The target is a type III secretion system chaperone from Chlamydiota: MLKRFFEQLSKEMGLAKPLVSNEEGSYSLFLESDLEISLRENAESGITLFTVVAPLPAGKNEEYMLMLMTANLLGRETGGCALGLDKAGKNVTLTTFLSEELNYKQFHEALESFANYTDSWREETTEFIQGATA

The starting binder is an antibody Fv: VH: EVQLLQSGAELVRPGALVKLSCKASGFTSGIRRIHWVKQRPEQGLEWFGWINLINGRTIYDPKFQGKASITADTSSNTAYLQLSSLTSEDTAVYYCAGGTRLDRTRLYWGQGTSVTVSS VL: DVLMTQTPLSLPVSLGDQASISCRSSQSLLNSNGYNFLEWYLQKPGQSPKLLIYKASNRASGVPDRFSGSGSGTDFTLKISRVEAEDLGVYYCFQSLHEPHTFGGGTKLEIK

The site is a largely helical, acidic surface running from His108 to Glu127, joined by Glu12, Met13, a strand residue, Leu29, and a loop from Leu31 to Asp34. Binder residues are labelled VH or VL and numbered sequentially along each chain; unlabelled residues are the target's. All structures and outcomes here are computed by a model, not measured. Each variant is built on and compared with the parent sequence, the best design so far.

Applied to the starting design, VH arginine 57 to aspartate is predicted to be binding-neutral. The salt bridge to Glu124 and packing on Glu127 disappear, but the pose shifts and VL picks up contacts with Glu12 and Leu15, perhaps compensating. The parent stays.

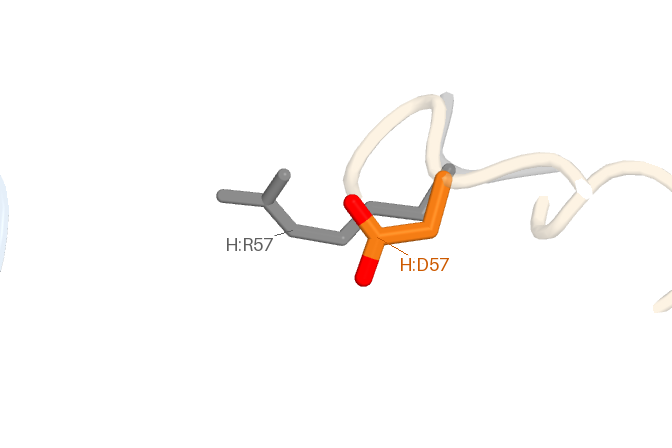
VH arginine 57 to aspartate, old binder overlaid on the new pose, with the old side chain gray and the new orange; target residues, blue in these close-ups, are too distant to draw here. Dashes in these pictures mark polar contacts in a single prediction; the text goes by what most predictions agree on, which may be fewer bonds.

The variant with VH arginine 32 to tyrosine and VH glycine 99 to glutamate is predicted to bind far more tightly. VH Tyr32 gives up salt bridges to Glu32 and Asp119 to pack on Asn116 and Asp119, hydrogen bonding to the latter. VH Glu99 makes no steady contact, so the ring is the likelier cause, though neither swap is isolated. Both enter the parent sequence.

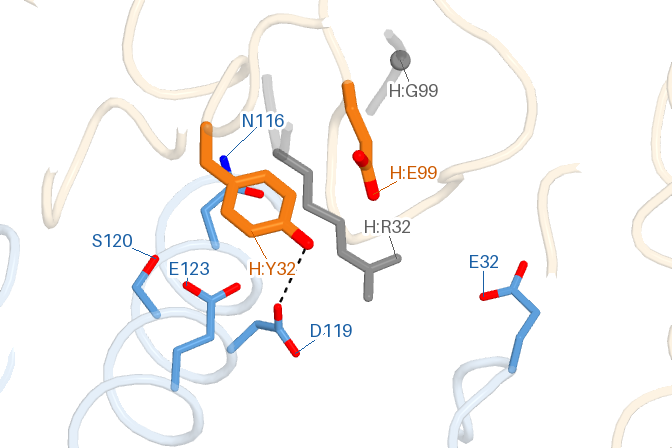
VH arginine 32 to tyrosine and glycine 99 to glutamate, with Glu32, Asn116 and Asp119.

Pairing VH arginine 57 to serine with VL tyrosine 54 to asparagine is unfavorable for predicted binding. The salt bridge to Glu127 goes, as does a glancing contact with Glu12 and Met13. VH Arg33 also loses its bridges to Asp119 and Glu123, so the cost may be indirect.

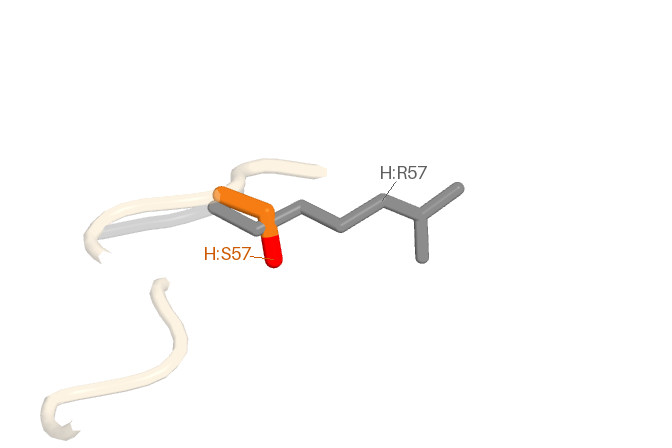
VH arginine 57 to serine, old binder overlaid on the new pose, with no target residue near enough to draw.

Per the model, binding after VH isoleucine 31 to leucine, arginine 33 to lysine and arginine 101 to glutamine drops sharply. VH Leu31 still only grazes Asn116. VH Lys33 keeps Glu123 but loses Asp119, and VH Gln101 gives up bridges to Glu32 and Asp119. Two links to Asp119 vanish together, which may matter.

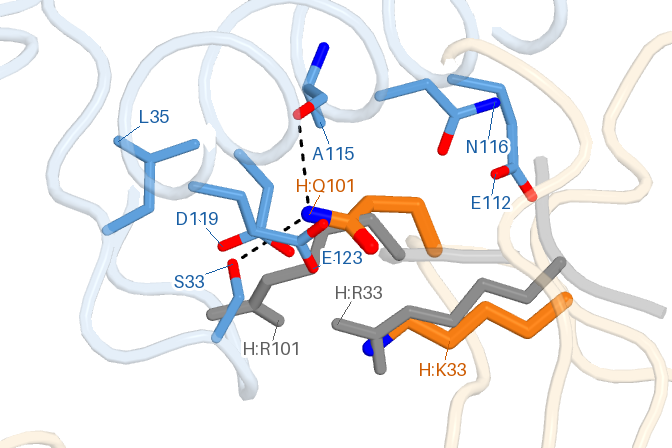
VH arginine 101 to glutamine and arginine 33 to lysine, with Ser33, Asn116, Asp119 and Glu123.

Swapping VH asparagine 52 to lysine, leucine 102 to valine and arginine 104 to histidine seems to leave predicted affinity intact. VH Lys52 trades hydrogen bonds for salt bridges to Asp119 and Glu123, while VH positions 33 and 104 lose theirs. VH Val102 still packs on Met13, Leu31 and Leu111. Gains and losses plausibly cancel, and the parent stays.

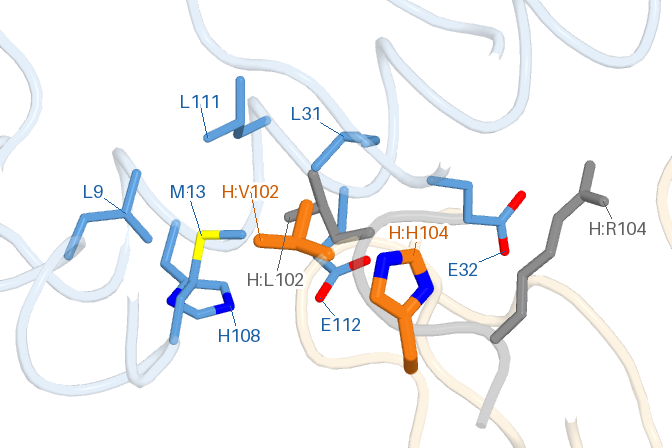
VH leucine 102 to valine and arginine 104 to histidine, with Met13, Leu31, Glu32 and Leu111.

In the computational screen, VH arginine 101 to alanine is predicted to strengthen binding. Bridges to Glu32 and Asp119 go, leaving packing on Ala115 and Asn116 and a backbone hydrogen bond to Asn116. Perhaps a methyl group fits against the helix more easily than a long polar side chain. The arginine is dispensable, so its lost bridges alone cannot explain the glutamine variant's decline. Alanine joins the parent sequence.

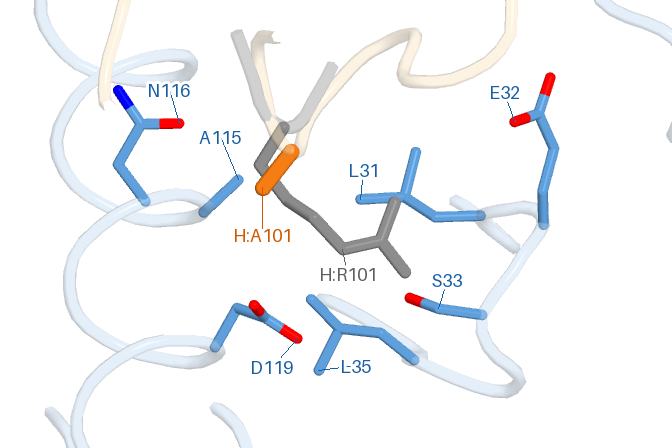
VH arginine 101 to alanine, with Glu32, Ala115, Asn116 and Asp119.

Applied together, VH tyrosine 32 to tryptophan, VH threonine 105 to valine and VL tyrosine 54 to phenylalanine strongly disfavor modelled binding. Each removes a hydroxyl and its hydrogen bond: to Asp119, Glu32 and the Met13 backbone, respectively. VH Trp32 still packs on the helix, suggesting that packing cannot make up for the combined polar losses.

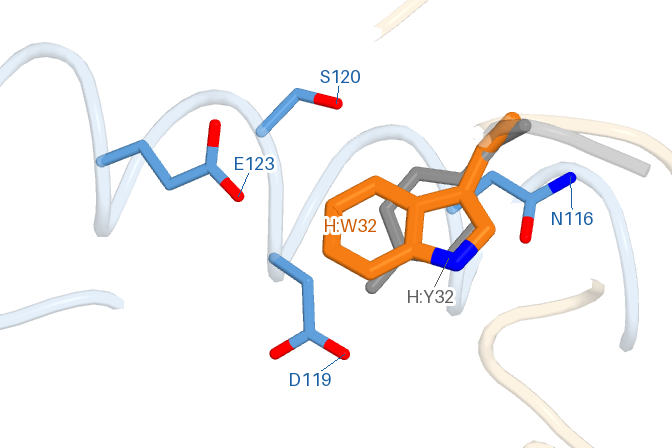
VH tyrosine 32 to tryptophan, with Asn116, Asp119, Ser120 and Glu123.

The variant with VH glycine 30 to alanine, VH isoleucine 54 to arginine and VL lysine 55 to glutamate is expected to bind less tightly. VH Ala30 keeps its backbone bond to Asn116, but VH Arg54 loses packing on Asn116 and Ser120, retaining only Tyr117. VL Glu55 replaces a salt bridge to Glu32 with a like charge, which probably repels.

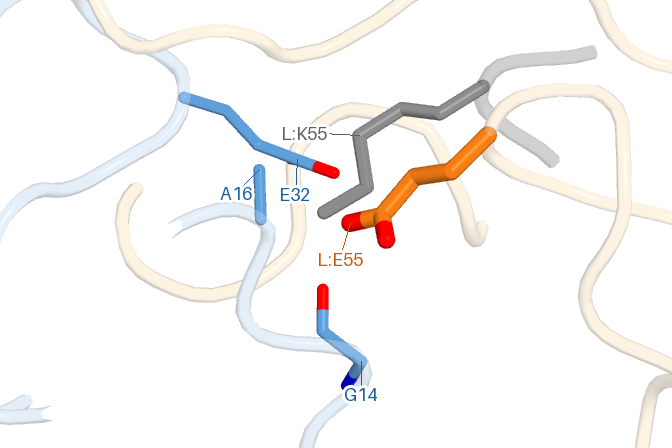
VL lysine 55 to glutamate, with Gly14, Ala16 and Glu32.

Combining VH phenylalanine 27 to arginine, arginine 57 to tyrosine and threonine 105 to histidine is neutral for predicted binding. VH Arg27 leaves Lys105 and bridges to Glu112. VH Tyr57 replaces two bridges with packing along Glu123, Glu124 and Glu127 and a hydrogen bond to Glu124. VH His105 touches Glu32 but loses the hydrogen bond. The trade looks even, and none is kept.

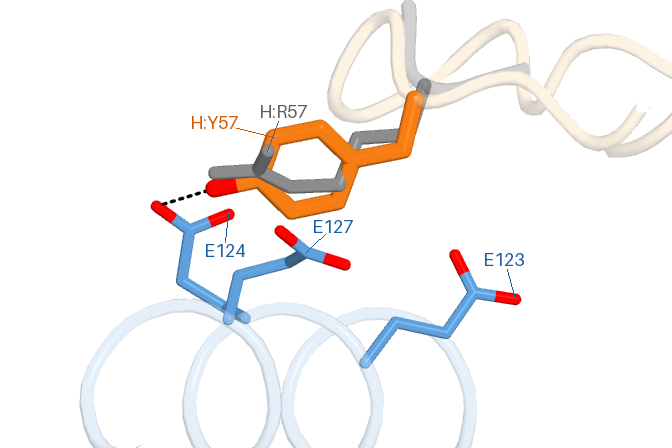
VH arginine 57 to tyrosine, with Glu123, Glu124 and Glu127.

Per the model, binding after VH tyrosine 32 to histidine and isoleucine 54 to arginine falls steeply. VH His32 keeps tyrosine's contacts, and VH Arg54 loses only Ser120. Backbone bonds from VH Gly30 and VH Ala101 to Asn116 disappear, though VH Ile31 gains one. These changes do not fully explain so large a drop.

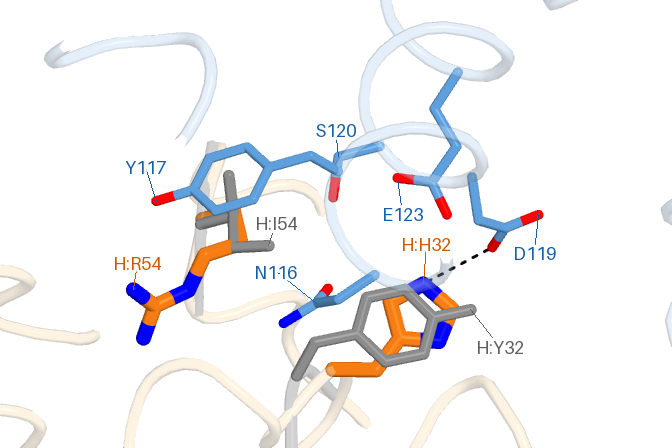
VH tyrosine 32 to histidine and isoleucine 54 to arginine, with Asn116, Tyr117, Asp119 and Ser120.

Swapping VH asparagine 55 to aspartate, VH leucine 102 to alanine and VL phenylalanine 37 to isoleucine seems to diminish predicted affinity greatly. The model cannot place this variant reliably, so its contacts are unknown. In the parent, VH Asn55 bonds to Ser120 and Glu123, VH Leu102 packs among Met13, Leu31 and Leu111, and VL Phe37 rests on Glu32. Added negative charge and lost hydrophobic bulk are both suspects.

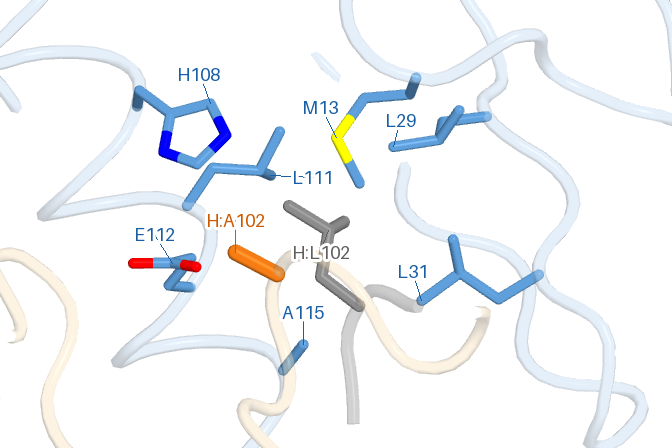
VH leucine 102 to alanine, overlaid on the parent's pose, with Met13, Leu31, His108 and Leu111.

In the screen, VL tyrosine 35 to lysine with VL phenylalanine 37 to histidine is predicted to weaken binding. Both original rings pack on Glu32, the tyrosine also on Ala16. VL Lys35 finds no steady partner and VL His37 only brushes Glu32, so the loop apparently loses packing without gaining a salt bridge.

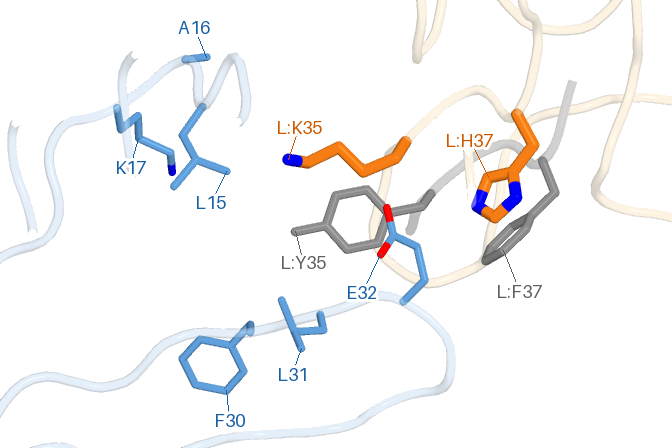
VL tyrosine 35 to lysine and phenylalanine 37 to histidine, with Ala16, Leu31 and Glu32.

Applied to the parent sequence, VH serine 29 to tyrosine, threonine 100 to tyrosine and aspartate 103 to threonine disfavor modelled binding. The new rings pack on Glu109 and Glu112, and a like charge beside Glu32 goes. However, VH Arg33 loses Asp119, and VH Trp50 and VH Asn52 lose packing on Glu123, so the added bulk may unsettle the fit.

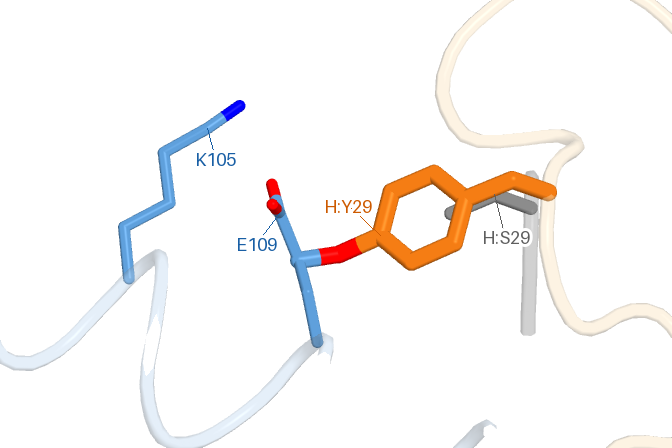
VH serine 29 to tyrosine, with Lys105 and Glu109.

The variant with VH threonine 105 to tyrosine, VL asparagine 33 to arginine and VL tyrosine 54 to leucine is predicted to bind about as tightly as the parent. VL Arg33 adds packing on Phe30 and a bridge to Asp34, possibly offsetting the hydrogen bonds to Glu32 and Met13 that the other swaps remove. The parent stays.

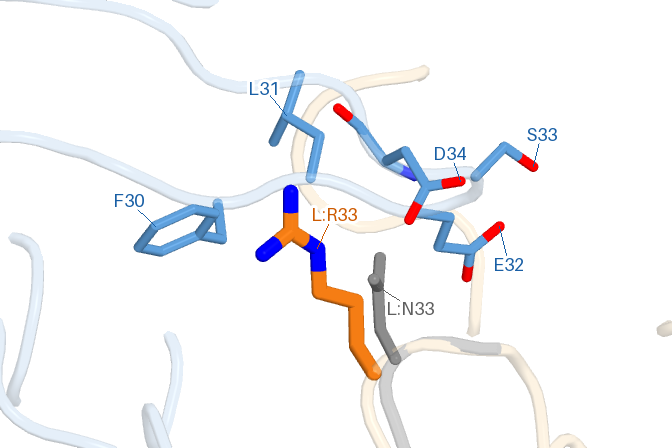
VL asparagine 33 to arginine, with Phe30, Ser33 and Asp34.

Pairing VH tyrosine 32 to alanine with VH threonine 100 to arginine is unfavorable for predicted binding. VH Arg100 gains a bridge to Glu112, but VH Ala32 loses Asp119 and hardly reaches Asn116, and VH Arg33 loses Asp119 too. The new charge pair apparently cannot cover those losses.

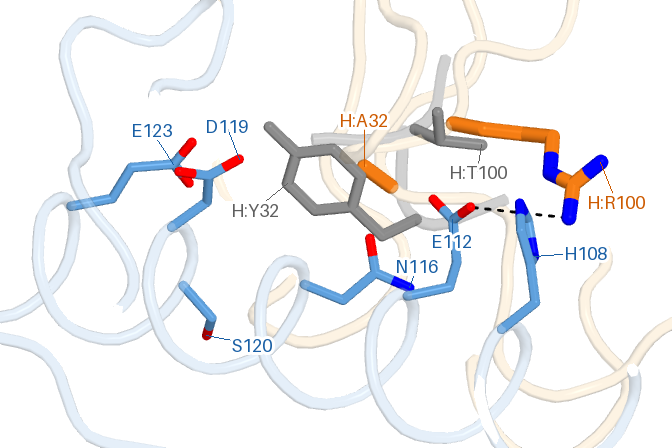
VH tyrosine 32 to alanine and threonine 100 to arginine, with Glu112, Asn116 and Asp119.

Per the model, binding after VH isoleucine 54 to leucine, VH aspartate 103 to threonine and VL tyrosine 35 to asparagine moves upward. VH Leu54 loses Ser120 but keeps Asn116 and Tyr117. VH Thr103 removes the like charge beside Glu32, and VL Asn35 trades ring packing for a hydrogen bond to the Glu32 backbone. No swap earns sole credit, and VH Thr103 also appears in a weaker variant. All three are kept.

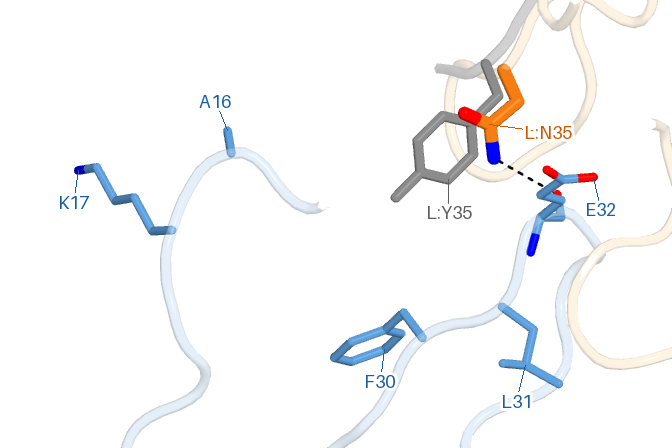
VL tyrosine 35 to asparagine, with Ala16, Leu31 and Glu32.

This is the best design overall, with a confidently modelled interface and far better predicted binding than the start. It carries VH Tyr32, Leu54, Glu99, Ala101 and Thr103, plus VL Asn35: VH: EVQLLQSGAELVRPGALVKLSCKASGFTSGIYRIHWVKQRPEQGLEWFGWINLLNGRTIYDPKFQGKASITADTSSNTAYLQLSSLTSEDTAVYYCAGETALTRTRLYWGQGTSVTVSS VL: DVLMTQTPLSLPVSLGDQASISCRSSQSLLNSNGNNFLEWYLQKPGQSPKLLIYKASNRASGVPDRFSGSGSGTDFTLKISRVEAEDLGVYYCFQSLHEPHTFGGGTKLEIK

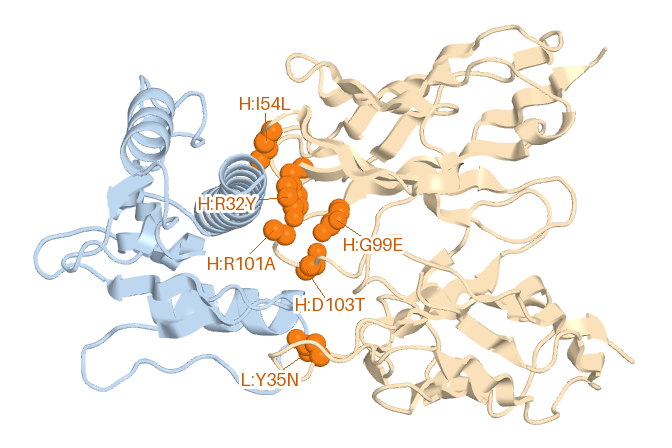
The final complex, target pale blue and binder pale orange, with side chains that differ from the start as orange spheres.

The predictions favor a close fit around Asn116 and Asp119: tyrosine at VH 32 for packing and hydrogen bonding, alanine at VH 101, and arginine at VH 33 for a salt bridge. They favor aliphatic side chains at VH 54, against Tyr117, and at VH 102, against Met13 and Leu111, where leucine or valine serves. Around Glu32, they favor hydrogen-bonding residues such as VH Thr105 and VL Asn35, alongside the ring of VL Phe37 and the charge of VL Lys55. VH 57 is more tolerant.

Judging mostly from combined swaps, the changes to avoid are replacing VH Tyr32, putting arginine at VH 54, shrinking VH 102 to alanine, and placing acids beside Glu32 or Glu123. Acidic as this target is, extra positive charge does not reliably improve predicted binding, and both swaps that remove an arginine from the final design belong to gains.